A binder for this site had to satisfy exposed hydrophobic side chains and nearby charges at once, covering the former without stranding the latter away from water or a partner. The target was a Spo0A C-terminal domain-containing protein from Fournierella sp., and the binder was a 69-residue minibinder.

Target sequence: MNEQTYEQQLDRMLAELSVSKRLFGYPMLRRAVLLVAERPALIGAVTKELYPLVAAEFGMVPHQVEGAIRRALVSAWEKGDKMVQKVYFDHTISEKRGRPTNSEFIADLAERLRSGRVF

Starting binder sequence: MPREGETEEEREERIRRKREKMRELMQEYEEYLRAIGLDPEDVSASSSLPGGFTAEELEERFFDYLESQ

Predicted starting complex, target first:
Amino acid sequence: MNEQTYEQQLDRMLAELSVSKRLFGYPMLRRAVLLVAERPALIGAVTKELYPLVAAEFGMVPHQVEGAIRRALVSAWEKGDKMVQKVYFDHTISEKRGRPTNSEFIADLAERLRSGRVF
Amino acid sequence: MPREGETEEEREERIRRKREKMRELMQEYEEYLRAIGLDPEDVSASSSLPGGFTAEELEERFFDYLESQ
Repeated sequence: MNEQTYEQQLDRMLAELSVSKRLFGYPMLRRAVLLVAERPALIGAVTKELYPLVAAEFGMVPHQVEGAIRRALVSAWEKGDKMVQKVYFDHTISEKRGRPTNSEFIADLAERLRSGRVF
Repeated sequence: MPREGETEEEREERIRRKREKMRELMQEYEEYLRAIGLDPEDVSASSSLPGGFTAEELEERFFDYLESQ
């Protein structure tokens, strides 16, 4: 029922974070976030369960999914607005790490979808 | 992802087309990498390559190339 609303909200968040729609990782990241929003336990089994599910949907192998998502996030982090990134990931970013991991990025966005817009 | 009013057969065909489109695009990307002297397996395994390219930059350049076609 809420999947189309989740998709619209997710596309807005990805645009705010400067994740480019044309990259291989965009549709894979988008799908990964939607899956975790529906089934939060998947974030505890990213390599064993989440990536294989996404990979099957796109006819890929799990390591290709991981790499495509990572490249999309690296590009977004380099090109994106630092203040927007801080708003999204302030509680996730350490002073030395910078970019969140794939799992952290996915978990954060999925939680924002499930909460219906956090303050 | 199921869509309202979609039969099981329509869903399976939509997924099949999505997979085929992704496979074709990946093949074009691999051909692009080989054309510029890179081994797709090396690019896939590393985000940092000799010669000053990153895997992210190569993907961006590929899509710039496609848009110029």

All structures and outcomes here were computed, and none was measured in an experiment. Each candidate was made from, and compared with, the parent sequence, the best design up to that point.

The first candidate carried F63Y/D64E in the binder's third helix. Phe63 had packed against the target's Arg22, Leu23 and Phe24, while Asp64 formed a salt bridge with that arginine. The result was a large predicted loss. No reliable complex emerged, so neither the added hydroxyl nor the longer acid could be singled out.

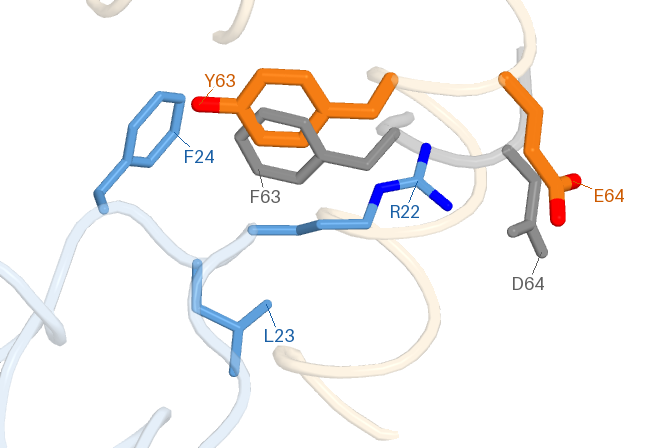
F63Y/D64E beside target Arg22, Leu23 and Phe24, with old side chains in gray, new ones in orange and target residues in blue. The close-ups each come from a single predicted structure, whose polar contacts are dashed; only those that persist from model to model count as bonds in the text.

M26K/E59D changed two helices. The binder's first-helix Met26 had touched target Phe24 and Met60. Its third-helix Glu59 had lain against target Leu23 and Phe24, hydrogen-bonded to the Phe24 backbone and formed a salt bridge with Arg71. Predicted affinity fell sharply, and the binder's placement became uncertain. A charge beside hydrophobic residues or an acid with shorter reach could have been responsible.

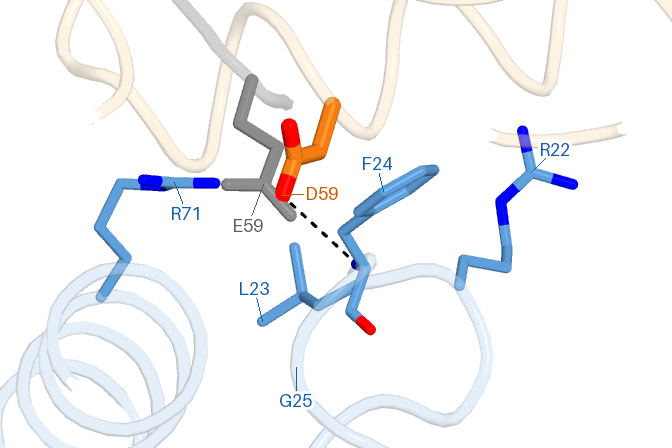
E59D with target Arg22, Leu23, Phe24, Gly25 and Arg71.

F62M replaced a third-helix ring that rested on target Phe24. Predicted affinity decreased. Methionine still touched Phe24, but the binder shifted, gaining contacts with target Gly59 and Gln64 while losing a hydrogen bond to the target's Ala56 backbone and packing on Arg71 and Val74. A rigid aromatic ring probably set the binder's position better than a flexible chain.

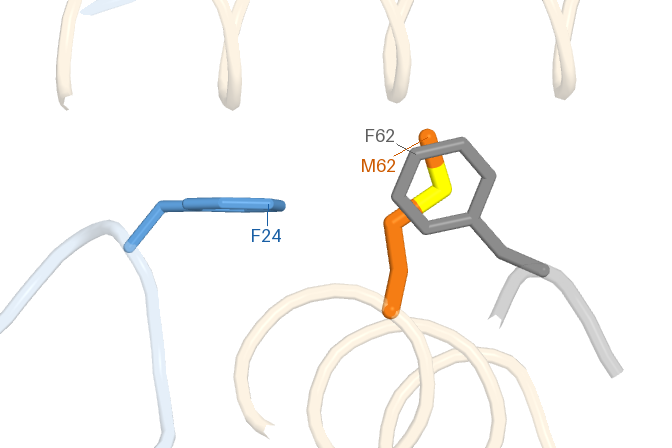
F62M near target Phe24, with the old binder laid onto the new pose.

E59Q/F63L altered two binder residues that both contacted target Leu23 and Phe24. The pair was predicted to be strongly deleterious, and no dependable binding mode remained. Glutamine lacked the charge to pair with target Arg71 and leucine offered less surface than phenylalanine, but their effects could not be separated.

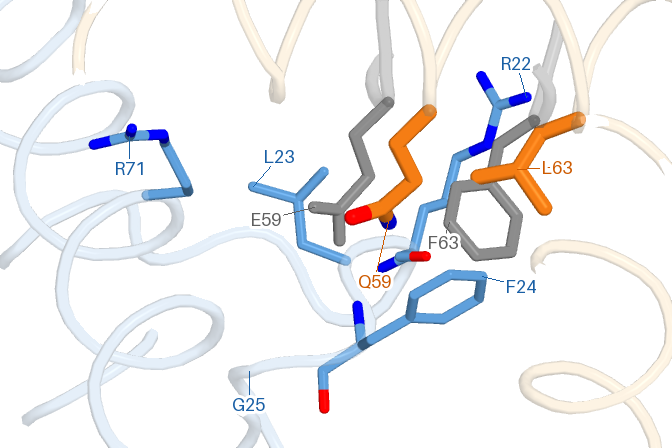
E59Q/F63L with target Arg22, Leu23, Phe24, Gly25 and Arg71.

E59A cut the binder's Glu59, which linked the target's Phe24 backbone to Arg71, down to a methyl group. This alone brought a large predicted loss, with no trustworthy placement of the binder. The glutamate likely served as an anchor, supplying packing, a hydrogen bond and a complementary charge from one side chain.

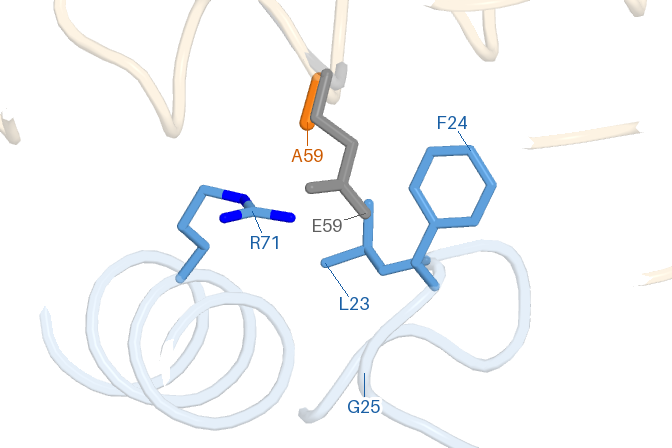
E59A laid onto the earlier design's pose, with target Leu23, Phe24, Gly25 and Arg71.

S47E/E59N combined a change at the binder's loop residue Ser47, which had no steady target contact, with another replacement of that glutamate. Predicted affinity dropped steeply, and the complex was again poorly defined. Asparagine, shorter and uncharged, was the likelier cause, although the loop substitution was not tested alone.

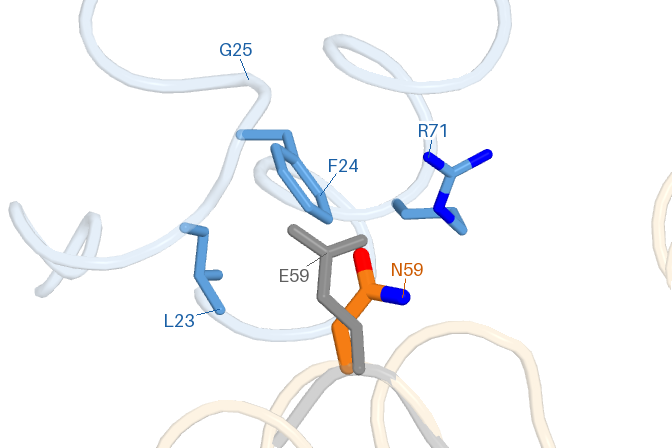
E59N laid onto the earlier design's pose, with target Leu23, Phe24, Gly25 and Arg71.

S47D/E60Q paired the same loop position with the binder's third-helix Glu60. That glutamate had formed salt bridges with target Arg22 and Lys79, hydrogen-bonded to Ser75 and, through its backbone, to Arg22, and packed on Leu23. A predicted loss followed. Gln60 only grazed those residues and Asp47 made no steady contact, suggesting that this basic patch preferred a negative charge at binder position 60.

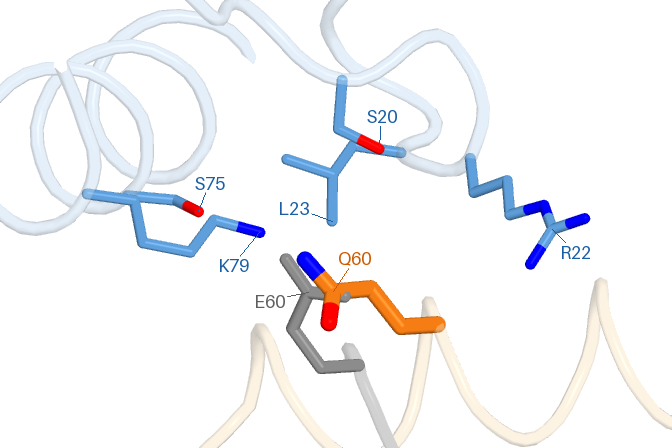
E60Q among target Ser20, Arg22, Leu23, Ser75 and Lys79.

In L25I/A55I, the binder's first-helix Leu25 had touched target Phe24, and its third-helix Ala55 had touched target Arg71. Predicted affinity fell. Both isoleucines kept those contacts, but binder Glu60 and Glu67 lost their salt bridges to target Arg22. Branching close to the backbone may have nudged the helices, though neither substitution could be blamed individually.

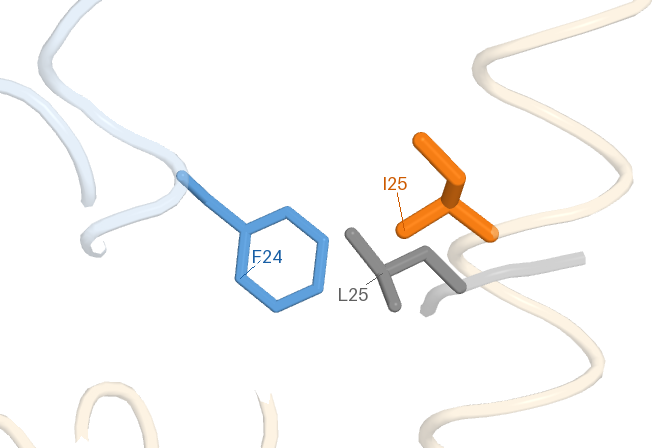
L25I beside target Phe24.

E56I put a hydrophobic side chain in the third helix, where the binder's Glu56 had packed on target Arg71 and Val74. It was predicted to be neutral. Isoleucine kept both contacts and added target Ser75, while binder Leu25 left target Phe24 and binder Glu60 lost its salt bridge to target Arg22. These changes may have offset each other, and the charge at position 56 appeared dispensable.

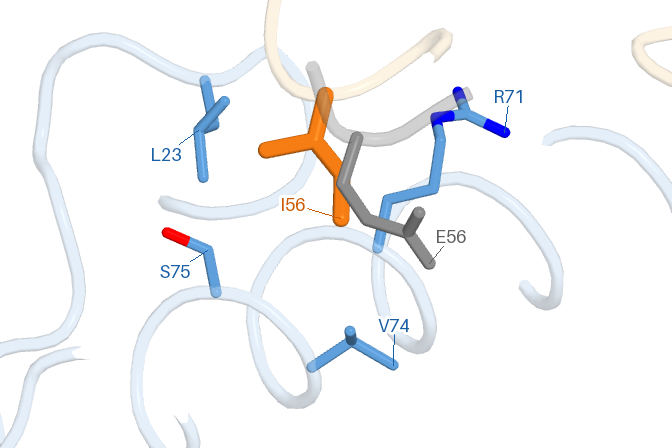
E56I with target Leu23, Arg71, Val74 and Ser75.

D42E/E56Q placed an amide at that same position, beside target Arg71 and Val74, and lengthened the binder's second-helix Asp42, which had no steady target contact. Predicted affinity rose, and this candidate became the parent sequence. Gln56 packed on target Arg71 and Ser75, while Glu42 still made no steady contact. Binder Glu60 traded its salt bridge with target Arg22 for packing there and a hydrogen bond to Ser20. A neutral polar side chain may have suited this spot near the target's Glu78, but the gain belonged to the pair.

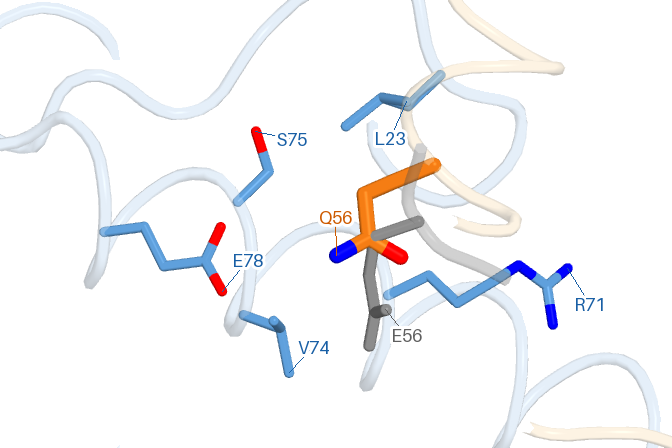
E56Q with target Leu23, Arg71, Val74, Ser75 and Glu78.

D64A removed the binder aspartate that formed a salt bridge with target Arg22. It gave a predicted gain and was carried forward. Ala64 scarcely reached the arginine, and binder Glu60 picked up a hydrogen bond to target Ser75. Alanine favors helices more than aspartate does, and the bridge may have been redundant with the binder's Glu67 nearby.

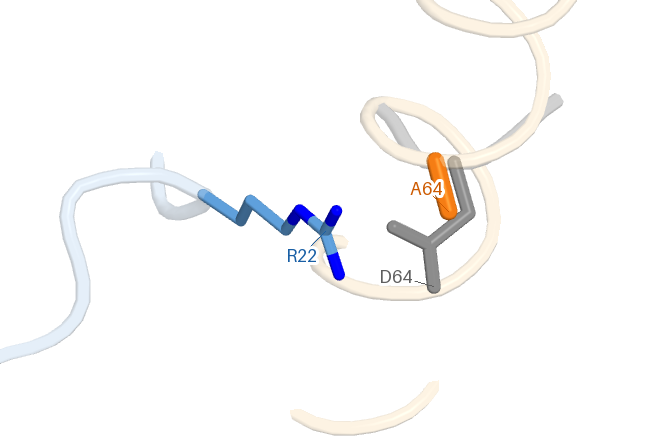
D64A beside target Arg22.

I15V/M26Q changed the binder's first helix, where Ile15 brushed target Glu57 and Met26 now packed only on target Phe24. Predicted affinity held steady, so the parent sequence was retained. Valine and glutamine made the same contacts as their predecessors, suggesting that neither position needed its exact side chain.

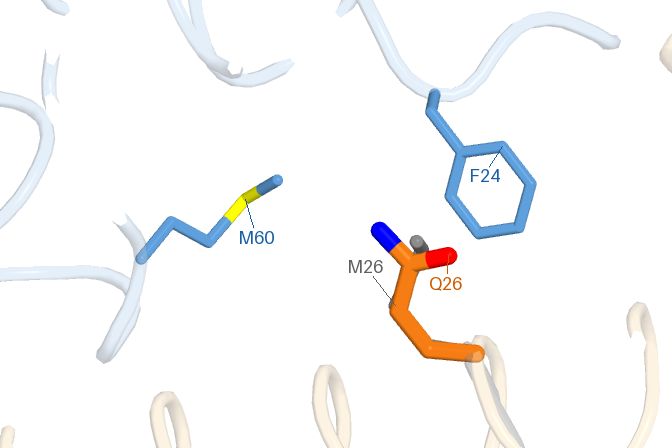
M26Q with target Phe24 and Met60.

Y29E/F63Q replaced two binder aromatics: first-helix Tyr29, which lay on target Phe24, and Phe63, which covered target Arg22, Leu23 and Phe24. A large predicted loss resulted, leaving no credible complex. Polar replacements probably stripped hydrophobic cover from the target's phenylalanine, though each one's share was unknown.

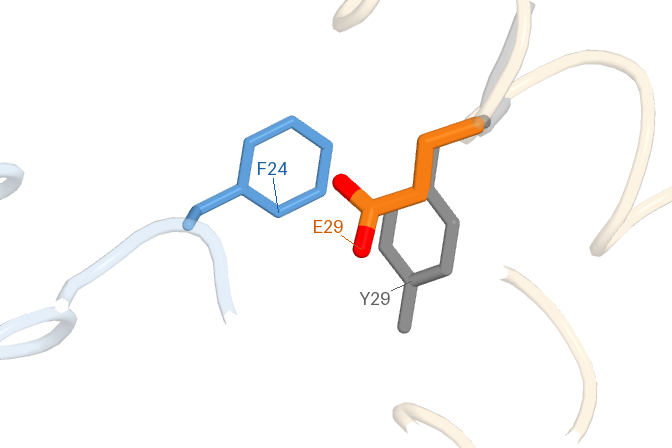
Y29E laid onto the earlier design's pose, beside target Phe24.

K18N/A64D restored the binder's aspartate where Ala64 skimmed target Arg22, and replaced first-helix Lys18, which had paired with target Glu57 and packed on Phe58. The combination was predicted to be deleterious. Asn18 kept the Phe58 contact, binder Arg14 took over the bridge to Glu57, and Asp64 regained its bridge to Arg22. Since alanine had already outperformed aspartate at position 64, the reversal was a plausible cause.

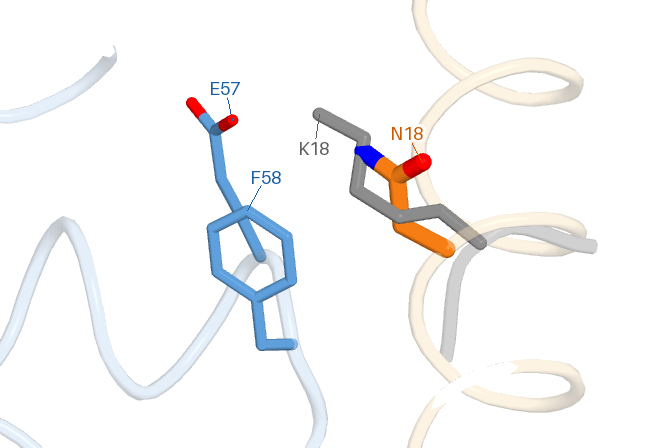
K18N with target Glu57 and Phe58.

P2L/E59K changed the binder's loop residue Pro2, in glancing contact with target Glu3, and reversed the charge of binder Glu59, the partner of target Arg71. Predicted affinity decreased greatly, and the binder found no convincing position. Lysine would face a like charge and could not accept the backbone hydrogen bond, making it the probable cause.

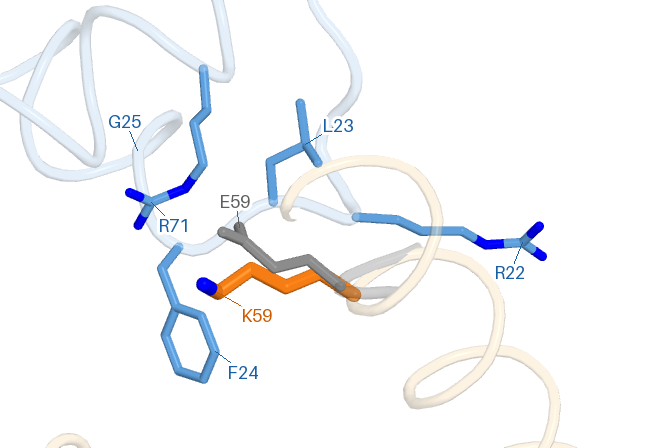
E59K laid onto the earlier design's pose, with target Arg22, Leu23, Phe24, Gly25 and Arg71.

E4R reversed the charge of a binder loop residue with no steady target contact. The predicted effect was neutral. Arginine also found no lasting partner, consistent with a position outside the interface.

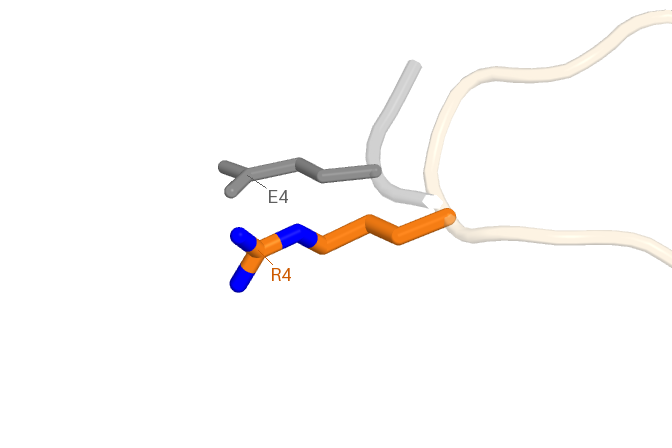
E4R, with no target residue close enough to be drawn.

M26Q was then tried alone, replacing the binder methionine that rested on target Phe24. Predicted affinity was essentially unchanged. Glutamine still packed on the ring, so a similarly long, uncharged side chain appeared sufficient.

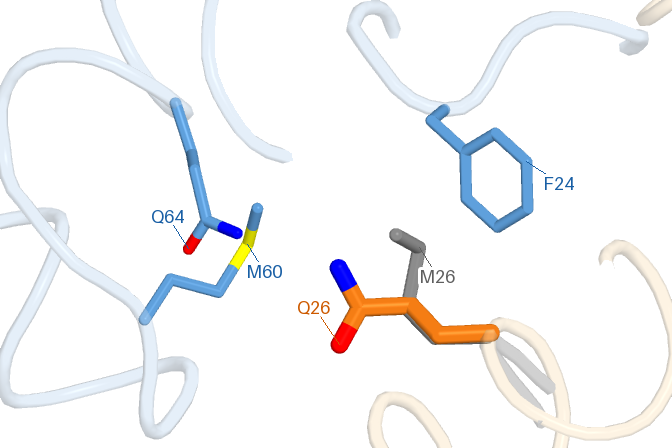
M26Q with target Phe24, Met60 and Gln64.

K18N/P50V again replaced the binder lysine that contacted target Glu57 and Phe58, this time along with Pro50, a binder loop residue lacking steady target contact. Predicted affinity increased, making this the new parent sequence. Asn18 packed on Phe58, Val50 made no steady contact, and binder Arg3 and Arg14 formed salt bridges with target Glu3 and Glu57, respectively, although Arg14 also approached the like-charged target Arg31. The Arg14 bridge had also appeared with K18N/A64D, so it could not explain the gain by itself, and neither substitution was isolated.

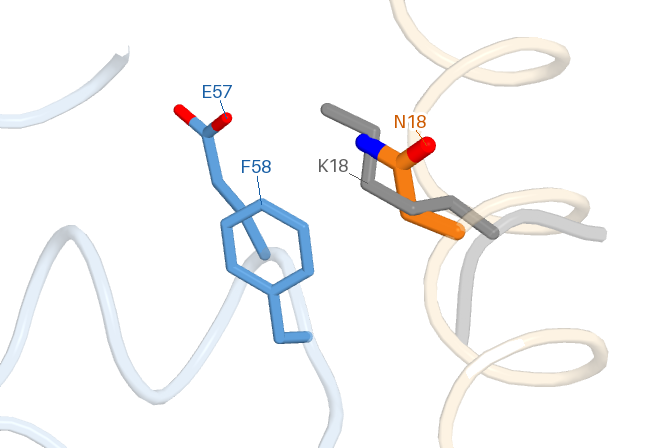
K18N beside target Glu57 and Phe58.

That candidate was the best overall. It carried K18N/D42E/P50V/E56Q/D64A, with a confidently modelled interface and a large predicted gain over the start.

Final binder sequence: MPREGETEEEREERIRRNREKMRELMQEYEEYLRAIGLDPEEVSASSSLVGGFTAQELEERFFAYLESQ

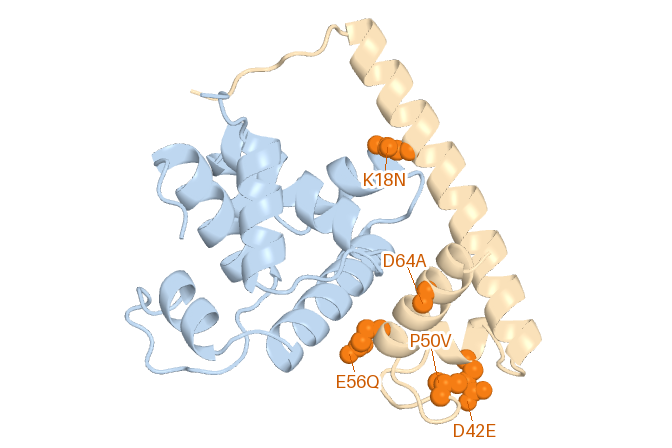
The whole final complex, with the target in pale blue, the binder in pale orange and side chains that differ from the start as orange spheres.

The predictions favored a binder that surrounded target Phe24 with hydrophobic side chains: Met22, Tyr29, Phe62 and Phe63. Only Phe62 was tested alone, and there the ring was preferred to methionine. The clearest requirement was glutamate at binder position 59, reaching both the target's Phe24 backbone and Arg71, since every candidate that replaced it suffered a large predicted loss. An acid also seemed favored at binder position 60, near target Lys79 and Ser75. Binder Glu67 paired with target Arg22, and binder Arg14, Asn18 and Arg19 met the target's Ala56 to Gly59 stretch, though Glu67, Arg14, Arg19 and Met22 were never varied.

Binder position 26 accepted methionine or glutamine, position 56 did not need a charge, and position 64 did better with alanine than with aspartate despite the lost salt bridge. The predictions argued against shortening, neutralizing or reversing Glu59, against weakening the aromatic cover on target Phe24, and against assuming that every additional salt bridge would help.